Q: What surface does this minibinder cover? The target is a Nudix hydrolase domain-containing protein from Bacillales: MKIRTVSLCLIRRDDQILVEEIVDEVLKKRLYRPIGGTVEHGENSKQTVIREVMEEIGAEIEEPKLSFVIENIFEYLEETGHEIDFIYEAQLRDRKLYNQEHINGLEGESKYNAVWKPIIGFLNNQHEKLIPDGLLELLLNQHKENISNIKHTSTT

The 88-residue binder starts as: MTLEEIMEGLSKKEVKKIYKKIKKLAKKQIKEGQEFLAIVDKKTLEPTVHPASEFMKVALPDEAFLILFKKVNGEPELLHGMSLDAPQ

Backbone model:
């Protein structure tokens, strides 16, 4: 019924991304999502991603850059979900956080843990699924483009 | 999900041939119990195999099938995969 606007922060450590774990008890799946949340009235998507990372893990991010926009129309339990996801790329200002296997935080009244997960592991979607839909393909295409650009700098 | 579904657009005969090549490569290059990525170039249909932990060091073709396996009892056990196309 309502279109939800979300800002998500993609933070990388080598081949890993920082994600929250969401257990879907109905589908019996573990879902993983980059840190972020709903764009609130009066915020733009950049303000949202900065606020959400601070609220959720107590961290500052360095100059977030909007890299993708996903228009996500999906079916869940016979209902249509409709979401616009702004995917920002950023780095954590406190470099010590990259040495932690998980980063603790609170989201509302629930304890919240962000974890580093290898991107390629999300191909095994029977157990671990990266959301929103389409994000994994975008990340794999981005990896492909980075390698291609390096090889394209030859004499041609 | 099946290999035929992942490699949409290929005949069953082509899929079987590619799987046999993946199996031979995994026998030589992948340890028992290890998860590995098979990368199938869509232009050549030639696979390579790599431990999943080495993904960031692996060059991807412009268009590929990416298939995650686990080596179980000497055989590739399919976990999942996707078709990766050139971005627009």
């Amino acid at each position: 019924m309502k279109i939800r606007t979300v800002s998500l922060c993609l933070i990388r450590r080598d081949d890993q991304i920082l994600v929250e774990e969401i257990v879907d008890e109905v589908l019996k799946k573990r879902l993983y999502r980059p840190i972020g949340g709903t764009v609130e009235h009066g915020e733009n998507s950049k303000q949202t991603v900065i606020r959400e990372v601070m609220e959720e893990i107590g961290a500052e991010i360095e100059e977030p850059k909007l890299s993708f926009v996903i228009e996500n129309i999906f079916e869940y339990l016979e209902e249509t979900g409709h979401e616009i996801d702004f995917i920002y790329e950023a780095q954590l200002r406190d470099r010590k956080l990259y040495n932690q296997e998980h980063i603790n935080g609170l989201e509302g009244e629930s304890k919240y843990n962000a974890v580093w997960k290898p991107i390629i592991g999300f191909l095994n979607n029977q157990h671990e699924k990266l959301i929103p839909d389409g994000l994994l393909e975008l990340l794999l295409n981005q990896h492909k483009e980075n390698i291609s650009n390096i090889k394209h700098t030859s004499t041609t | 999900m099946t290999l035929e579904e992942i490699m949409e657009g290929l005949s069953k005969k082509e899929v079987k041939k590619i799987y046999k090549k993946i199996k031979k490569l995994a026998k030589k290059q992948i340890k028992e119990g290890q998860e590995f990525l098979a990368i199938v170039d869509k232009k050549t249909l030639e696979p390579t195999v790599h431990p999943a932990s080495e993904f960031m060091k692996v060059a991807l073709p412009d268009e590929a099938f990416l298939i995650l396996f686990k080596k179980v009892n000497g055989e590739p056990e399919l976990l999942h995969g996707m078709s990766l196309d050139a971005p627009q």

A: A patch of helices and loops, mostly near the end of the target sequence. Every structure here, like every gain, loss or tie, is computed rather than measured.

Q: Each round alters the best design so far, the parent sequence. Is A59P/M82V/D85E an upgrade?

A: No, a predicted downgrade. Neither the starting binder nor this loop and fourth-strand variant is placed reliably on the target, so contacts cannot explain it.

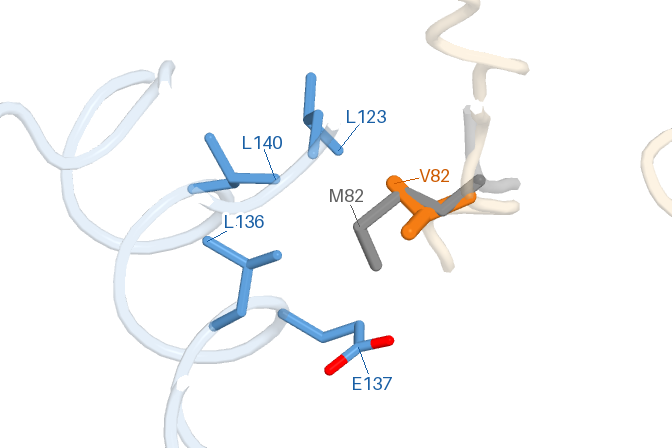
M82V near target L123, L136, E137 and L140, with the old side chain gray, the new orange and target residues blue. Each close-up shows one of several predicted models, with close polar atoms joined by dashes; the text follows the consensus of the predictions, so the two can differ.

Q: What's the effect of E35R/A52G/D62L on binding?

A: Negative, as modelled. The first strand and a loop each lose an acidic side chain, but the binder's placement stays uncertain.

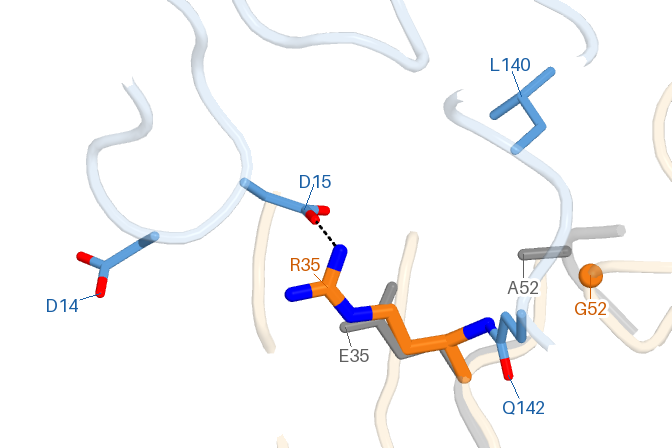
E35R/A52G near target D14, D15, L140 and Q142, the old binder overlaid on the new pose.

Q: Up, down or flat for E35D?

A: Predicted flat. This first-strand substitution shortens the side chain and keeps its charge. No dependable interface emerges, and the parent sequence stays.

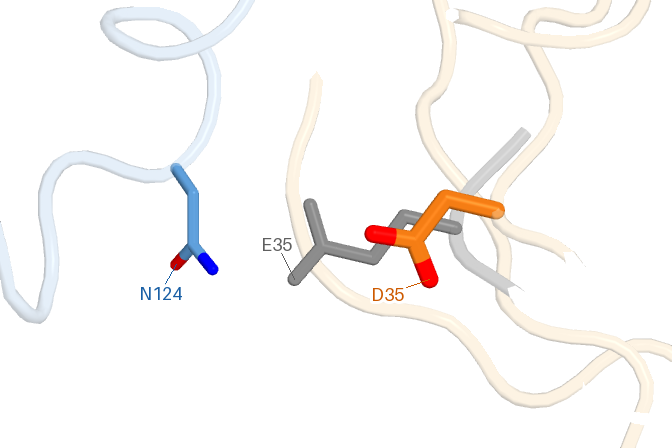
E35D near target N124.

Q: Is L60A an upgrade?

A: No, a computed downgrade. A loop loses hydrophobic bulk, though without a trustworthy pose the cause is unclear.

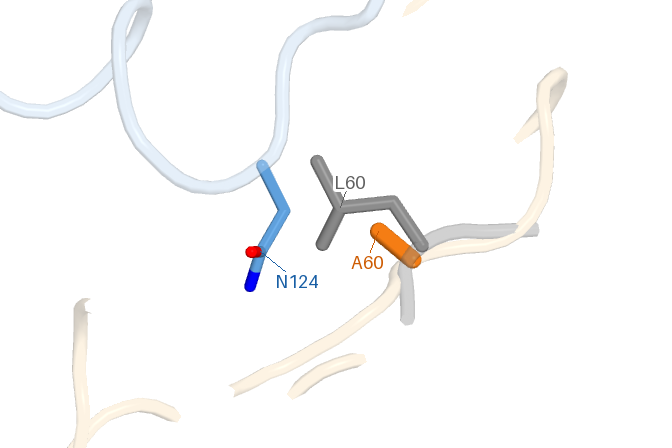
L60A near target N124, the old binder overlaid on the new pose.

Q: What's the effect of E54D/M56N/D62Q?

A: Strongly positive in the prediction, making this the parent sequence. The binder now has a well-defined pose. Its N56 rests against target D15, its Q62 backbone hydrogen-bonds to target K144, and its D54 has no consistent partner. These loop substitutions arrive together, so none earns individual credit.

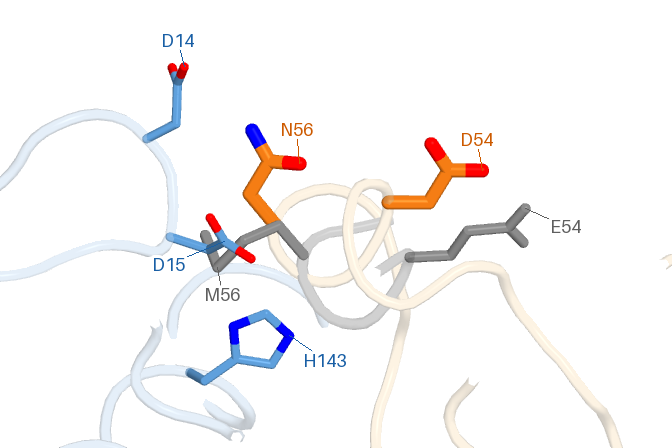
M56N/E54D near target D14, D15 and H143.

Q: Up, down or flat for L66R?

A: Predicted sharply down. In the third strand, L66 nestles against target L123 and L140; with arginine, the pose becomes uncertain. A charge probably suits those oily leucines poorly.

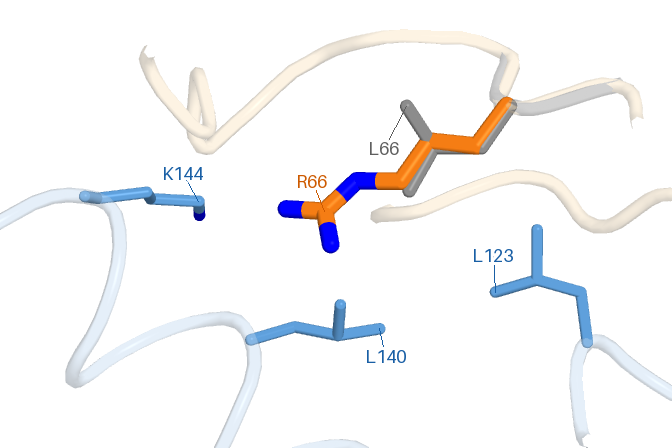
L66R overlaid on the earlier pose, near target L123, L140 and K144.

Q: Is L37S/L84I/P87A an upgrade?

A: No, a large predicted downgrade, with no reliable placement. In the parent sequence, L37 grazes target I120 and L123, L84 meets target L140 and K144, and P87 meets target N141. Shrinking or reshaping these side chains may loosen the fit.

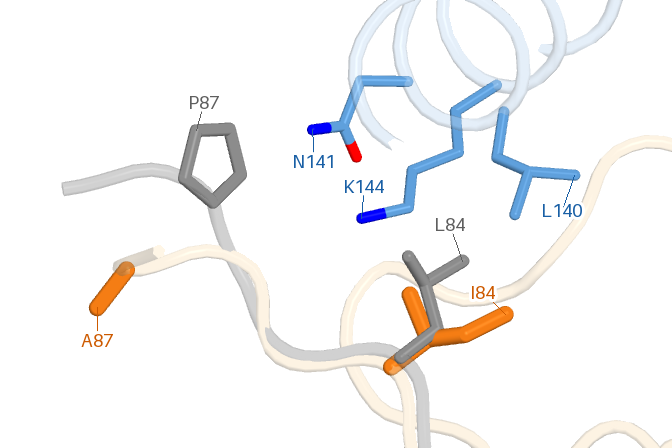
L84I/P87A overlaid on the earlier pose, near target L140, N141 and K144.

Q: And the effect of A59S/L60H?

A: Very negative, as computed. Loop residue L60 lies against target H143 and K144, while binder A59 brushes target I147. The variant has no settled pose, perhaps because this loop needs a nonpolar face.

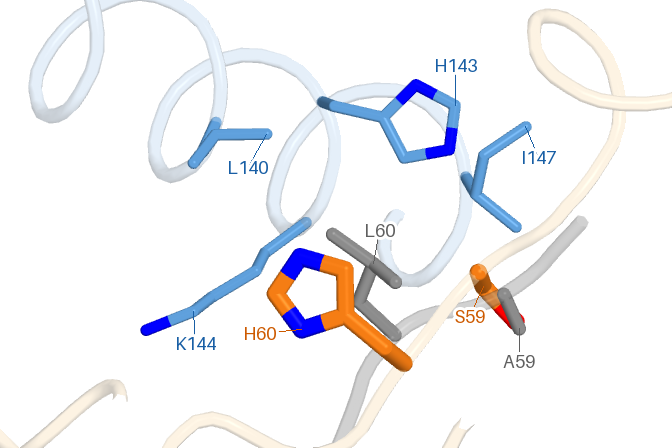
L60H/A59S overlaid on the earlier pose, near target L140, H143, K144 and I147.

Q: Which way does F55V/L84A move binding?

A: Far down in the prediction, leaving the pose unresolved. The binder's F55 contacts target D15, I120 and H143, and its backbone hydrogen-bonds to that histidine. Binder L84 covers target L140 and K144. Smaller replacements plausibly leave gaps.

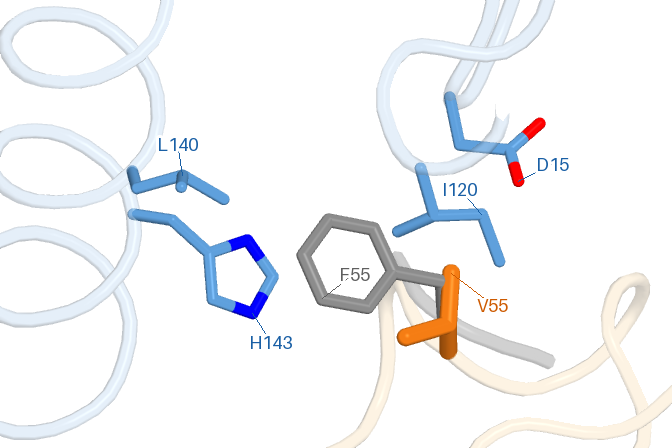
F55V overlaid on the earlier pose, near target D15, I120, L140 and H143.

Q: Is P61W/H80M/M82W an upgrade?

A: No, a steep modelled downgrade, without a clear placement. Beforehand, P61 skims target K144, H80 hydrogen-bonds to target N125, and M82 fits against target L123, E137 and L140. Methionine is a poor hydrogen-bond partner, and the tryptophans may crowd the interface.

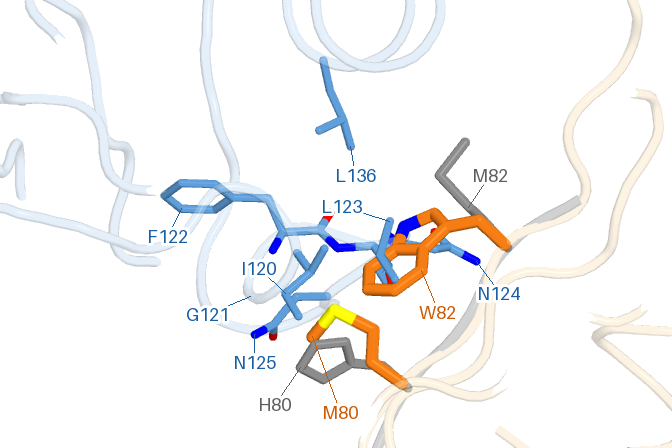
M82W/H80M overlaid on the earlier pose, near target I120 through N125 and L136.

Q: What's the effect of L66I/L84Y?

A: Positive, as predicted, and both substitutions carry forward. In the fourth strand, Y84 keeps leucine's contacts with target L140 and K144, adding packing and a hydrogen bond to target N141. Binder I66 holds target L123 but eases off L140, and binder Q62 now bonds to target K144 through its side chain instead of its backbone. Tyrosine's ring and hydroxyl may suit this partly polar patch, though its contribution isn't isolated.

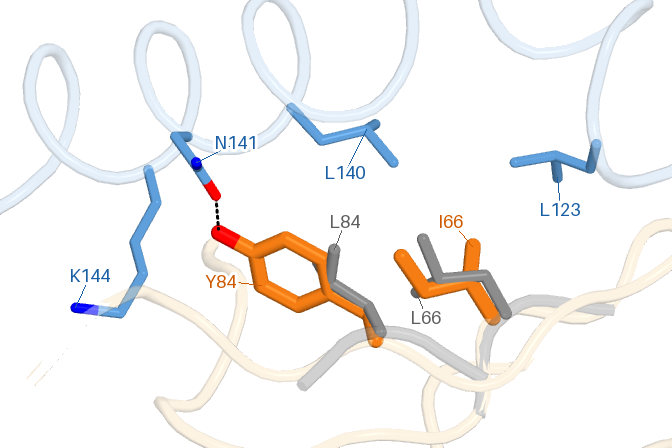
L84Y/L66I near target L123, L140, N141 and K144.

Q: Up, down or flat for H80G?

A: Predicted up, so it joins the parent sequence. Histidine leans on target L123 and hydrogen-bonds to N125, whereas glycine only brushes target L123 and N124. Elsewhere, binder L68 gains contact with target L123 and binder M82 with target L136, while binder N56 leaves target D14 and D15. Removing the side chain may let the strands settle closer, outweighing the lost hydrogen bonds.

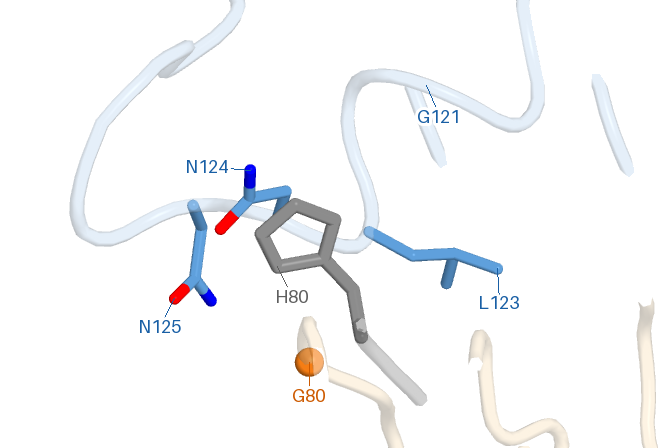
H80G near target G121, L123, N124 and N125.

Q: Is M1L/L37I/F55Y an upgrade?

A: No, a major predicted downgrade. Binder position 1 still grazes target N125 and Q126, and position 37 still meets target I120. But the pose shifts: Y55 contacts target D15, I119, I120 and L140, losing phenylalanine's hold on H143. Binder V58 loses its backbone bond to target H143, and binder L60 leaves target H143 and K144. The added hydroxyl may displace this loop, though the other substitutions could contribute.

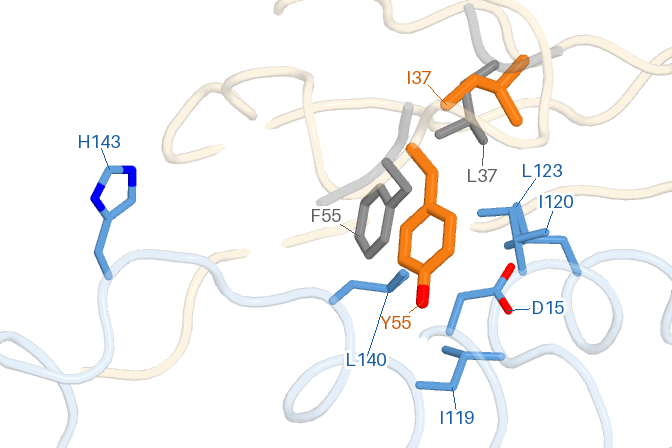
F55Y/L37I near target D15, I119, I120, L123, L140 and H143.

Q: What's the effect of G80L?

A: Strongly negative, as modelled. Glycine's light contact with target L123 and N124 gives way to an uncertain pose. Space here is probably tight; histidine may have partly offset its own bulk by hydrogen bonding, which leucine's side chain cannot do.

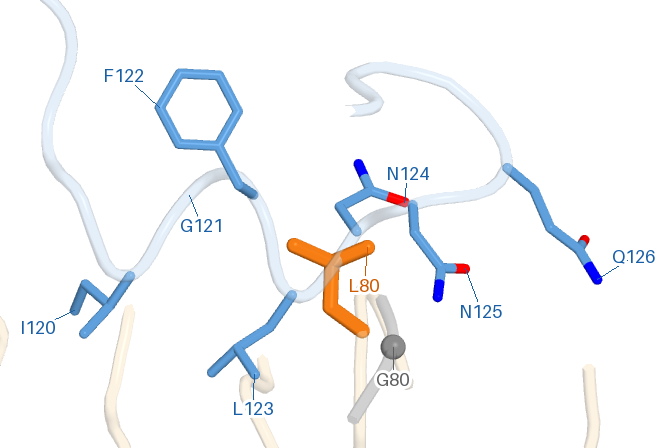
G80L overlaid on the earlier pose, near target I120 through Q126.

Q: Up, down or flat for V58I/I66V?

A: Predicted far down. Binder position 58 keeps its backbone bond to target H143, and position 66 loses only a faint touch on target L140. Contacts with target D15 and K144 even appear elsewhere, so the interface doesn't explain the drop.

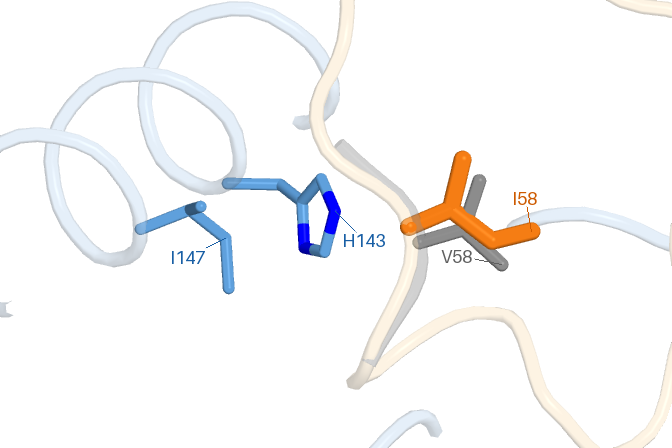
V58I near target H143 and I147.

Q: Is A52S/Q62P/A86E an upgrade?

A: No, a large computed downgrade. Among these loop residues, S52 loses alanine's slight contact with target D15, P62 presses closer to target K144, and E86 adds a salt bridge to that lysine. The contacts leave the loss unexplained, though proline might strain its loop.

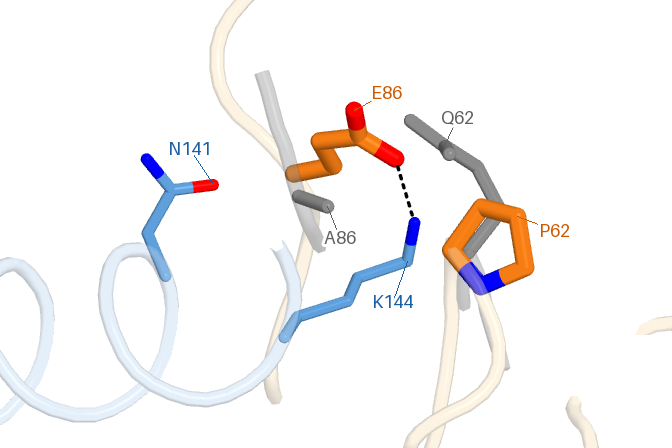
A86E/Q62P near target N141 and K144.

Q: What's the effect of L37W/L68Q/G81M?

A: Very negative in the prediction, with no dependable pose. In the parent sequence's strands, L37 meets target I120, L68 meets target L123, and G81 hydrogen-bonds to that leucine, backbone to backbone. Added bulk may obstruct this pairing, while glutamine makes a hydrophobic contact polar.

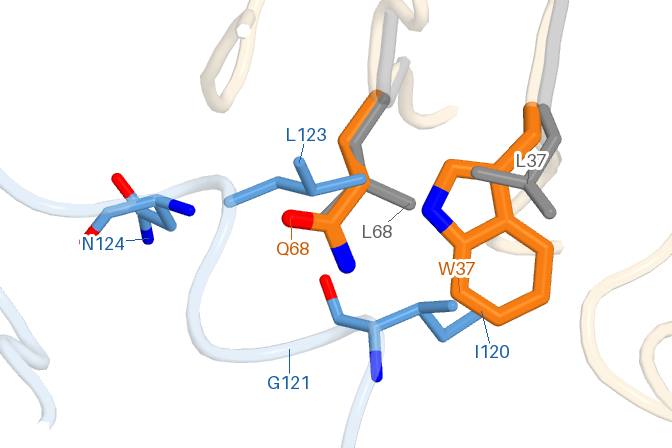
L68Q/L37W overlaid on the earlier pose, near target I120, G121, L123 and N124.

Q: Which way does L79K/G80Y move binding?

A: Steeply down, as computed, and the placement becomes doubtful. Binder L79 rests on target N124, with binder G80 skimming target L123 and N124. Tyrosine probably crowds position 80, though the new charge may also matter.

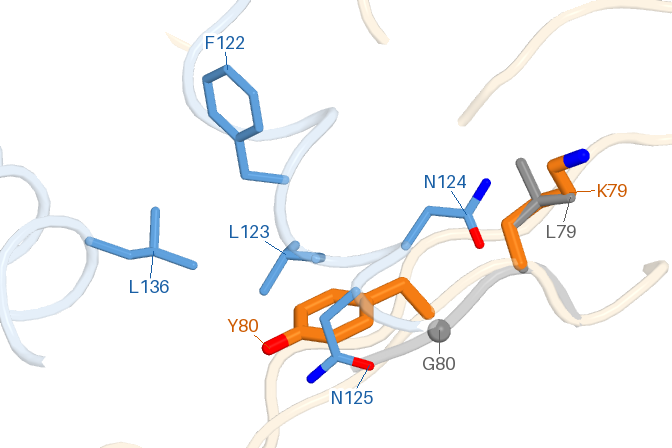
G80Y/L79K overlaid on the earlier pose, near target F122 through N125 and L136.

Q: Which design comes out best?

A: The one carrying E54D/M56N/D62Q/L66I/H80G/L84Y, predicted to be far better than the start: MTLEEIMEGLSKKEVKKIYKKIKKLAKKQIKEGQEFLAIVDKKTLEPTVHPASDFNKVALPQEAFIILFKKVNGEPELLGGMSYDAPQ

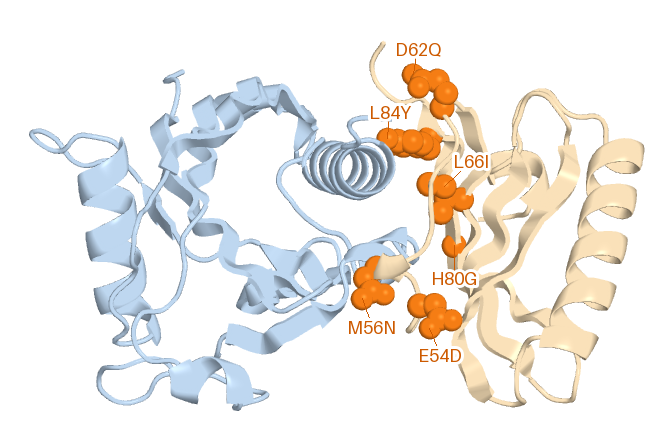
The final complex, target pale blue and binder pale orange, with side chains that differ from the start as orange spheres.

Q: So what does this target want from a binder?

A: The predictions favor hydrophobic side chains of the right shape over target I120, L123, L136 and L140, supplied by binder L37, F55, L60, L68 and M82. Backbone hydrogen bonds frame that patch, from binder F55 and V58 to target H143, and from binder G81 to target L123. Around it, binder L79 meets target N124, binder A86 meets target K144, and binder P87 meets target N141.

They also favor glycine at binder position 80 and, alongside I66, a tyrosine at 84 that hydrogen-bonds to target N141. The binder's polar D54, N56 and Q62 are supported only as a group. Single substitutions argue against arginine at 66, leucine at 80 and alanine at 60. Combined ones suggest caution about shrinking, enlarging or adding polarity to the central hydrophobic contacts, and about assuming that a new salt bridge means a better design.